A nanobody against the ribonuclease P protein component of Geothermobacter hydrogeniphilus

The starting design is a nanobody that sits across the target's N-terminal loop and a neighbouring helical surface. No binding was measured, and every structure and outcome here is a computed prediction.

Target: MTESLVGRRGQTFPAAHRLKNRQDFLQCKKMGRKVHTSHFLIFIEQHQRPGPSRLGLTVSRKVGNAVVRNRVKRLVREFFRTRYHQLAANCSYSVIAKRNAGEIEFEDLCCQLQVILKQ

Starting design: QVQLQESGGGLVQAGGSLRLSCAASGRTSGILEMGWFRQAPGTEREFVAAIDVFSLVIYYADSVKGRFTISIDKAKNTVYLQMNSLKPEDTAVYYCAALAMLRSGRTRKYWGQGTQVTVSS

The predicted pose of the binder on its target:
């Protein structure tokens, strides 16, 4: 849940822009090109058919306990809350937190994830 | 800990202009949004304008669209509110607000002390 100065007006990115199932994640990993940052591994699959950008997030048990994982999820979701429209259309993005992501600060996260946004 | 300091308030005739400034200090690296609220006597504090510090997405209350412009100087951690075509209805105490990400990943709102804007007819 992400809060804004203008209230909680459904400020998460829309469901139409989310990777929805396990097959989508697996295909993105299999078919997508790989982008590494210090704390994330990102797969980007370009589709032949037109469609909105879609994004999925994986924070596994290797990152930490539930409190740590939920923190990382909140930070990544906050980054994309107002930026999902800057992801390329016809692409799926699978963002995977690396083992060391548990202590990431939001400013560092922003610098790392900015690289996948179109200019 | 984020501290906010407003300036630029005052008395102006209807149709005039004022520019408000709000400088943020302290732990500013976690600031996600900055903006302005206002409160007239006997009313609830109301939203005026806000800007997302990283994406630069801007929001305005309907009552101020076209007359007020919010902007940010990231290097100075300062947000501005240019208020044009002022009306007596704009008379209020204007508060700077910041939404900041805590180390926990949760968010917190911070407020300035307010600056008075008075628009005479």

Numbering is sequential along each chain, and all swaps are in the binder. Its Glu33, Phe37, Ala50, Ala97 and Leu99 surround target Leu5, while Phe47 and Tyr59 cover target Val6. CDR3 reaches the helix bearing target Arg71, Arg74 and Glu78. This design is the first incumbent, and each mutant is built on the incumbent and compared with it.

The p.Ser29Gly swap removes a CDR1 side chain that only grazes target Glu107. The mutant's predicted grip is about as tight as before. Glycine remains at the same fringe, suggesting that the serine contributes little. The incumbent stays.

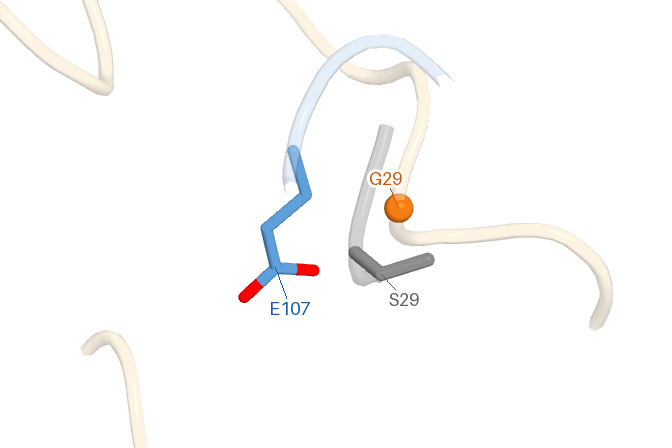
The p.Ser29Gly swap beside target Glu107, with the old side chain gray, the new one orange and target residues blue. Each close-up shows one of several predicted models, with close polar atoms joined by dashes; a bond that most other predictions lack is treated as absent in the text.

Next, p.Glu33Pro accompanies p.Phe54Asn. Glu33 hydrogen-bonds to target Ser4 and the Leu5 backbone and forms a salt bridge with Arg81, while Phe54 rests against target Phe106 and Cys110. The modelled bond is weaker than the incumbent's. No reliable placement emerges, and the loss could reflect either the polar anchor or the aromatic contact. Both swaps are dropped.

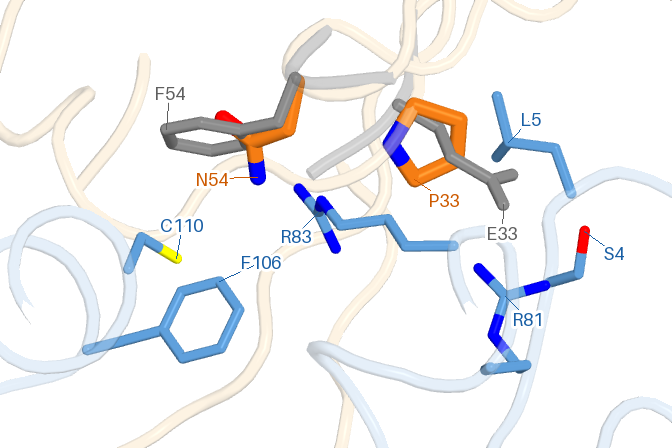
The p.Glu33Pro and p.Phe54Asn mutant laid onto the incumbent's pose, near target Leu5, Arg81 and Phe106.

Another mutant combines p.Glu33Arg with p.Ala97Ile, altering two residues that touch target Leu5. Per the model, the pair probably impairs recognition. The binder's position becomes uncertain. Arginine could repel target Arg81, or isoleucine could crowd Leu5, and neither is kept.

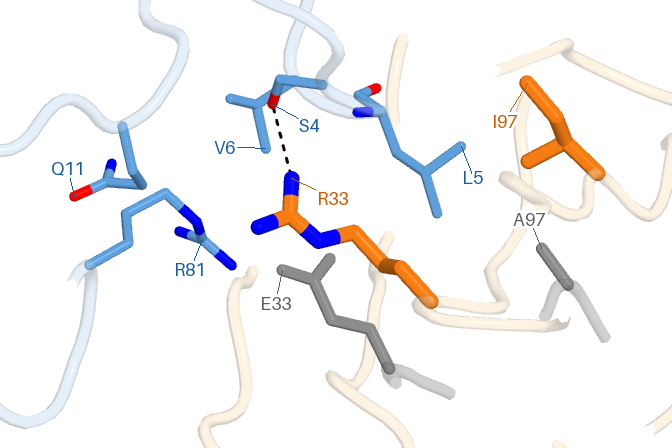
The p.Glu33Arg and p.Ala97Ile swaps near target Ser4, Leu5 and Arg81.

In CDR3, p.Ser104Gln lengthens a residue linked to target Arg74 by a backbone hydrogen bond. The predicted complex seems more loosely bound, with no dependable pose. A backbone bond does not itself require serine, so the contacts leave this loss unexplained. Ser104 stays.

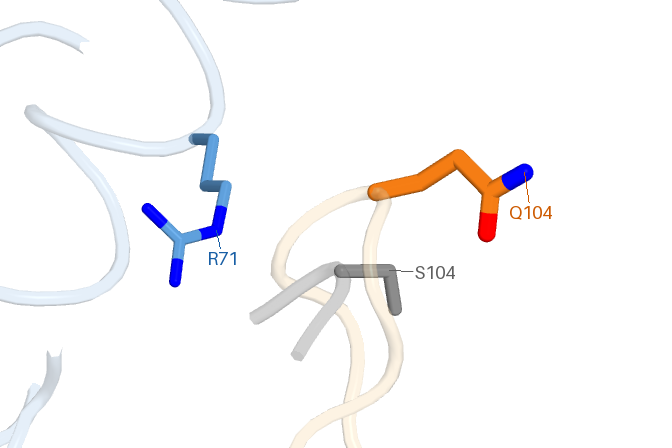
The p.Ser104Gln swap beside target Arg71.

The p.Met101Ile swap changes a CDR3 residue lying against target Leu75, Glu78 and Phe106. The predicted grip is tighter, and this mutant becomes the incumbent. Isoleucine keeps the same partners, so its stiffer, branched side chain may simply fit this largely hydrophobic patch better. Elsewhere, binder Ser29 settles against target Glu107, and Phe54 leaves target Cys110.

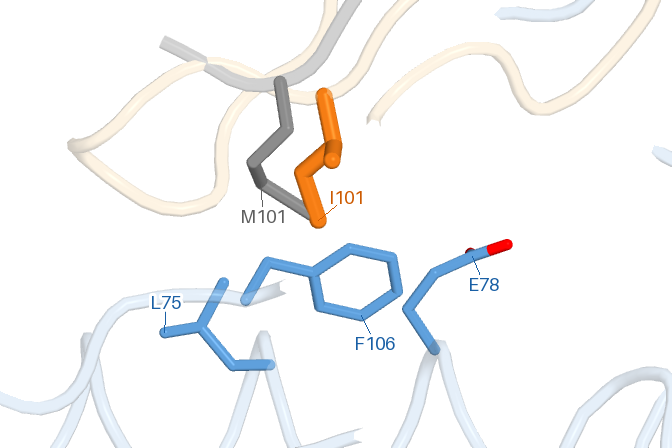
The p.Met101Ile swap among target Leu75, Glu78 and Phe106.

In CDR1, p.Gly30Arg is paired with p.Glu33Pro. Gly30 brushes target Glu107, and Glu33 holds target Ser4 and Leu5. The computed bond is much weaker than the incumbent's, and the binder cannot be placed with confidence. Proline would forfeit the glutamate's hydrogen bonding, although the arginine may also contribute. The pair is discarded.

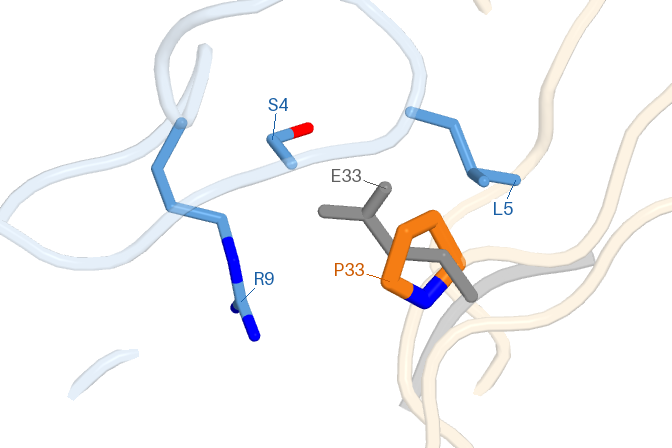
The p.Glu33Pro swap near target Ser4, Leu5 and Arg9, with the mutant laid onto the incumbent's pose.

The p.Ser55Lys swap replaces a CDR2 residue now in marginal contact with target Thr82. Per the model, it probably impairs recognition severely, and the docking is unresolved. A long, positive side chain may be unwelcome between target Arg81 and Arg83. The incumbent is unchanged.

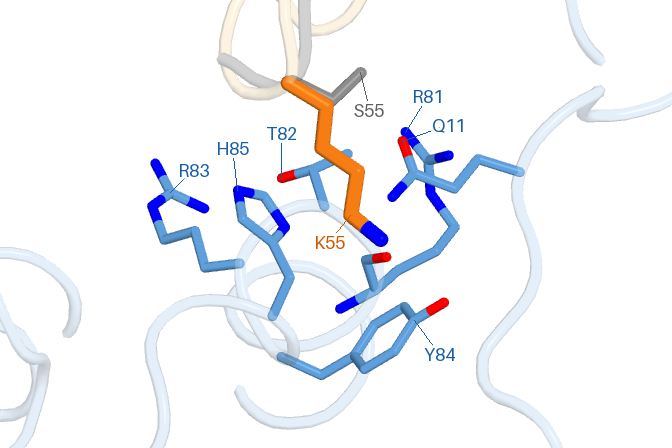
The p.Ser55Lys mutant laid onto the incumbent's pose, near target Gln11, Arg81, Thr82 and Arg83.

The p.Glu33Tyr and p.Gly35Asp swaps alter the anchor to target Ser4 and Leu5 and a glycine that just reaches Leu5. The modelled complex seems far more loosely bound and has no trustworthy arrangement. Either a bulky ring or a buried charge could disturb the leucine's pocket. Neither is retained.

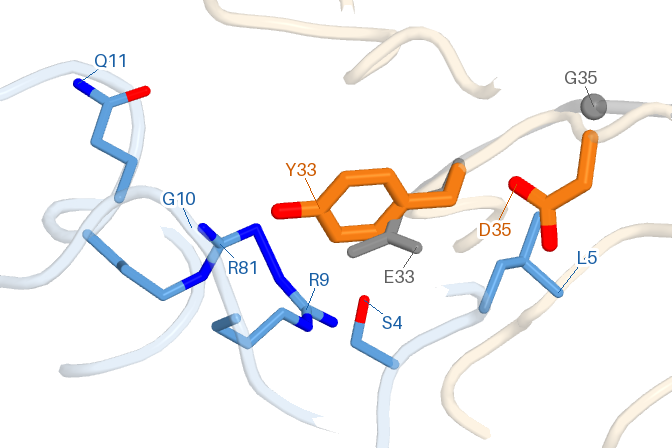
The p.Glu33Tyr and p.Gly35Asp mutant laid onto the incumbent's pose, around target Ser4, Leu5 and Arg81.

In CDR3, p.Thr107Lys replaces a residue that skims target Thr2 and Glu3. The predicted grip is much tighter, making this the incumbent. Lysine lies against target Glu78 and forms a salt bridge with it, which apparently outweighs the like charge of nearby Arg81. Binder Phe47 and Val57 also gain contact with target Arg9 and Gln11, respectively.

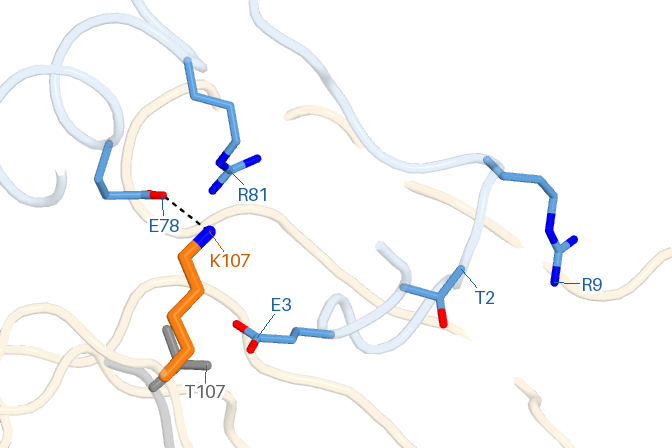
The p.Thr107Lys swap near target Glu3, Glu78 and Arg81.

The p.Gly105Arg swap adds a side chain where CDR3 lightly touches target Arg74 and Leu75. The modelled bond is far weaker than the incumbent's, with no credible binding geometry. The loop probably needs glycine's small size or flexibility here, and nearby target arginines could add repulsion. Gly105 stays.

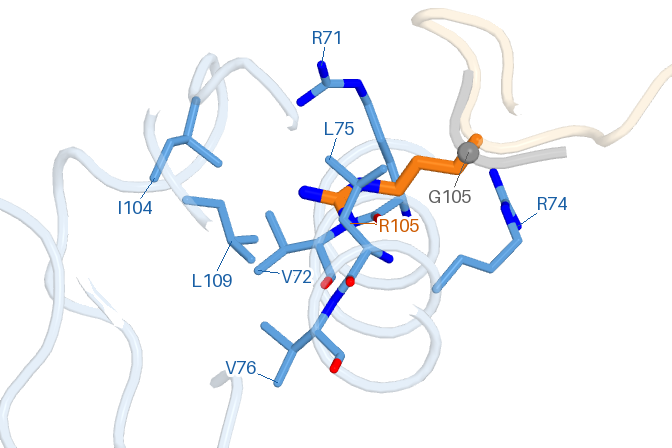
The p.Gly105Arg mutant laid onto the incumbent's pose, near target Arg71, Arg74 and Leu75.

The p.Arg103Pro swap changes a residue with a backbone hydrogen bond to target Arg71 and a salt bridge to target Glu105. Per the model, it probably impairs recognition. The backbone bond survives but the salt bridge disappears, suggesting that the charge is useful. Arginine is retained.

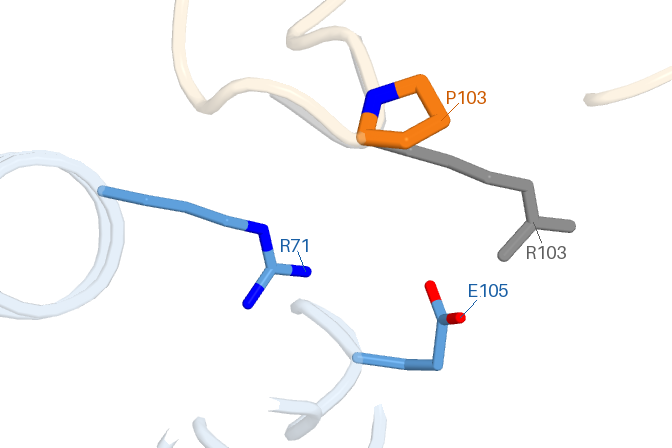
The p.Arg103Pro swap beside target Arg71 and Glu105.

The p.Asp52Asn and p.Gly105Pro swaps come together. Asp52 pairs with target Arg81 and touches Thr82, while Gly105 borders target Arg74 and Leu75. The computed complex seems much more loosely bound, and its geometry is uncertain. The earlier loss on replacing Gly105 makes proline a plausible cause, though it is not tested alone. Both are set aside.

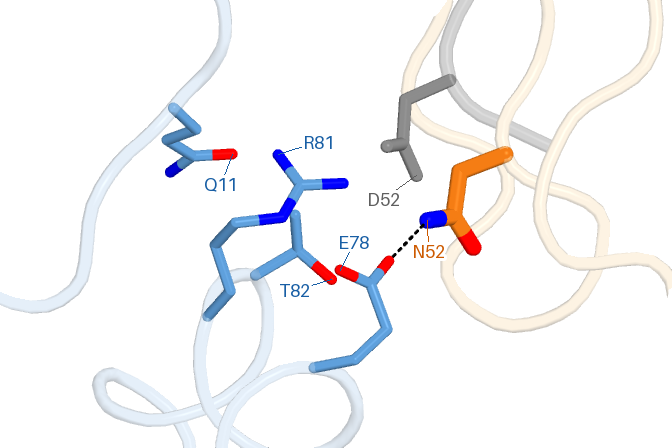
The p.Asp52Asn swap near target Gln11, Arg81 and Thr82.

Next, p.Glu33Val joins p.Gly105Trp, affecting the contacts with target Ser4 and Leu5 and with target Arg74 and Leu75. The predicted grip is far looser, and no convincing pose is found. Valine lacks a hydrogen-bonding side chain, and tryptophan may not fit against the helix. The incumbent stands.

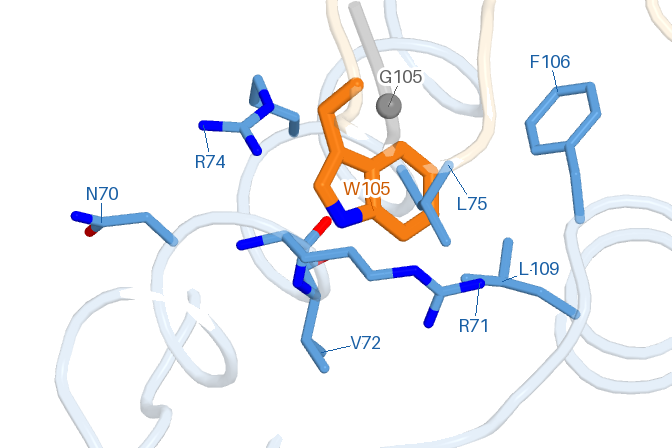
The p.Gly105Trp swap near target Arg71, Arg74 and Leu75, with the mutant laid onto the incumbent's pose.

The p.Arg27Pro and p.Glu33Tyr swaps replace a CDR1 arginine paired with target Glu107 and the glutamate holding target Ser4 and Leu5. The computed bond is much weaker than the incumbent's, and placement is unreliable. Losing either polar contact could be responsible. Neither swap advances.

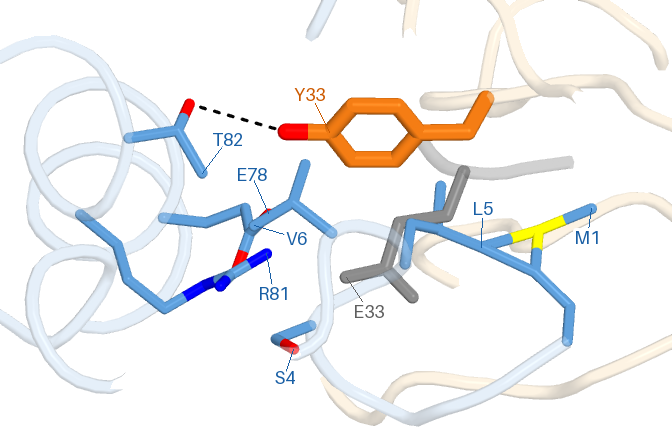
The p.Glu33Tyr swap near target Ser4, Leu5 and Arg81.

One mutant carries p.Ser55Pro and p.Leu99Phe. Ser55 now hydrogen-bonds to target Gln11, and Leu99 lies against target Glu3 and Leu5. Per the model, the pair probably impairs recognition. Phenylalanine spreads over target Thr2 through Leu5, but proline trades the Gln11 bond for contact with Thr82. Binder Arg27 and Asp52 also lose their salt bridges. The polar losses may outweigh the added packing, and the mutant is dropped.

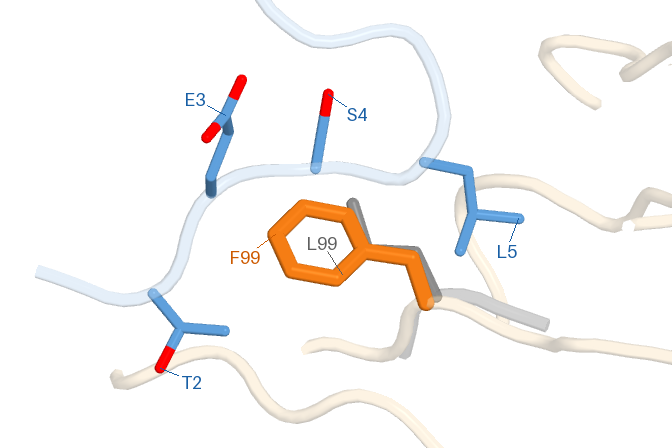
The p.Leu99Phe swap along target Thr2, Glu3, Ser4 and Leu5.

Three CDR1 swaps follow: p.Arg27Glu, p.Gly30Asn and p.Gly35Ser. Arg27 pairs with target Glu107, which Gly30 grazes, and Gly35 borders target Leu5. The predicted complex seems far more loosely bound and lacks a well-defined pose. Charge reversal beside Glu107 is one possible cause, and the loss of either glycine is another. None is kept.

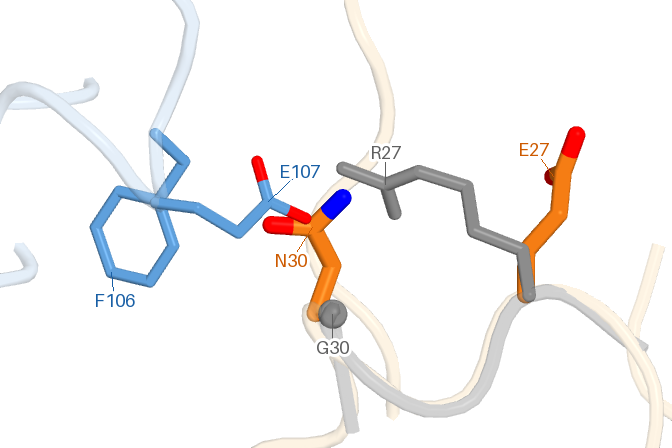
The p.Gly30Asn and p.Arg27Glu swaps near target Phe106 and Glu107, with the mutant laid onto the incumbent's pose.

The p.Ser29Phe and p.Tyr59Trp swaps replace a serine now hydrogen-bonded to target Glu107 and a CDR2 tyrosine spanning target Val6 and Arg9 through Gln11. The modelled grip is tighter, and the mutant becomes the incumbent. Phenylalanine covers target Phe106, Glu107 and Cys110. Tryptophan packs against target Val6, Gly10 and Gln11 and hydrogen-bonds to the Arg9 backbone. Broader aromatic contact may offset the loss of binder Arg27's salt bridge, but neither swap can be credited alone.

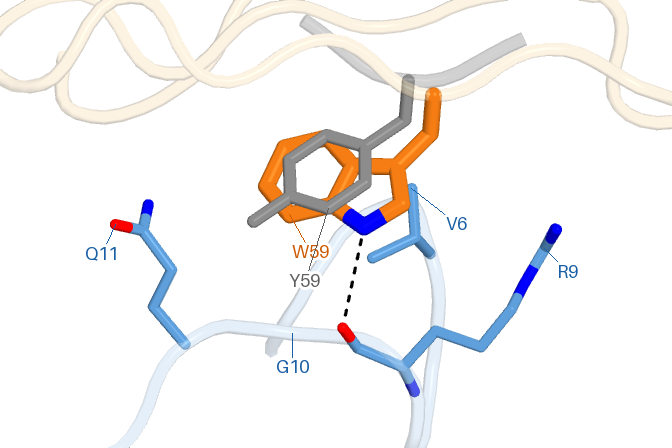
The p.Tyr59Trp swap beside target Val6, Arg9, Gly10 and Gln11.

The p.Asp52Ser, p.Ser55Asn and p.Lys109Ile swaps are combined. Asp52 and Ser55 hydrogen-bond to target Gln11, Asp52 also pairs with target Arg81, and Lys109 touches target Leu5. The predicted bond is stronger than the incumbent's, and all three are kept. Both Gln11 bonds persist, Asn55 adds one to the target Thr82 backbone, and Ile109 packs against target Thr2 and Leu5. Binder Glu33 takes over the Arg81 salt bridge, which may make the aspartate dispensable. The individual contributions are unresolved.

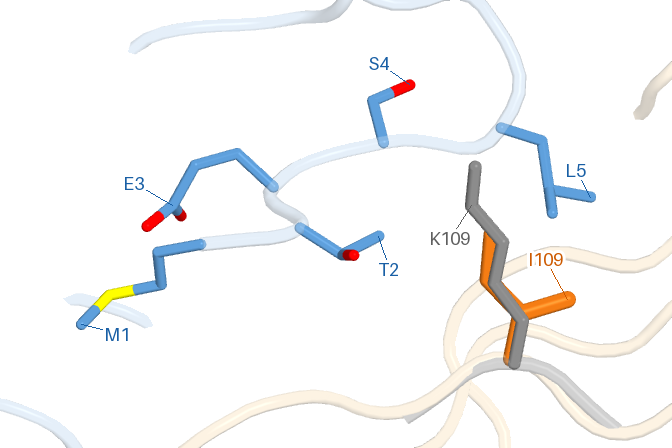
The p.Lys109Ile swap beside target Met1 through Leu5.

This last mutant is the best overall, with a confidently modelled interface and much stronger predicted binding than the start. It carries p.Ser29Phe, p.Asp52Ser, p.Ser55Asn, p.Tyr59Trp, p.Met101Ile, p.Thr107Lys and p.Lys109Ile.

Final design: QVQLQESGGGLVQAGGSLRLSCAASGRTFGILEMGWFRQAPGTEREFVAAISVFNLVIWYADSVKGRFTISIDKAKNTVYLQMNSLKPEDTAVYYCAALAILRSGRKRIYWGQGTQVTVSS

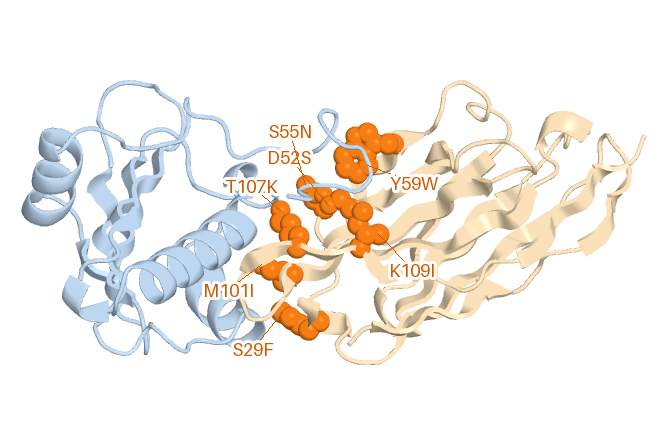
The final complex, with the target pale blue, the binder pale orange and side chains that differ from the start as orange spheres.

The predictions favor a binder that encloses target Leu5 and Val6 with nonpolar side chains, here Phe37, Phe47, Ala50, Trp59, Ala97, Leu99 and Ile109. Binder Glu33 ties this region to target Ser4 and Arg81. Every mutant replacing it fares worse, although each also carries another swap. The target's Leu75 and Phe106 patch suits branched Ile101, with aromatic Phe29 alongside, while its Gln11 and Thr82 suit compact hydrogen-bonding residues at binder positions 52 and 55.

Positive charge is favored where it meets an acid: binder Lys107 at target Glu78 and Glu3, and binder Arg103 at target Glu105. The predictions argue against lysine at binder position 55, glutamine at 104, and bulky or rigid replacements for Gly105, where CDR3 runs close to the target's arginine-rich helix.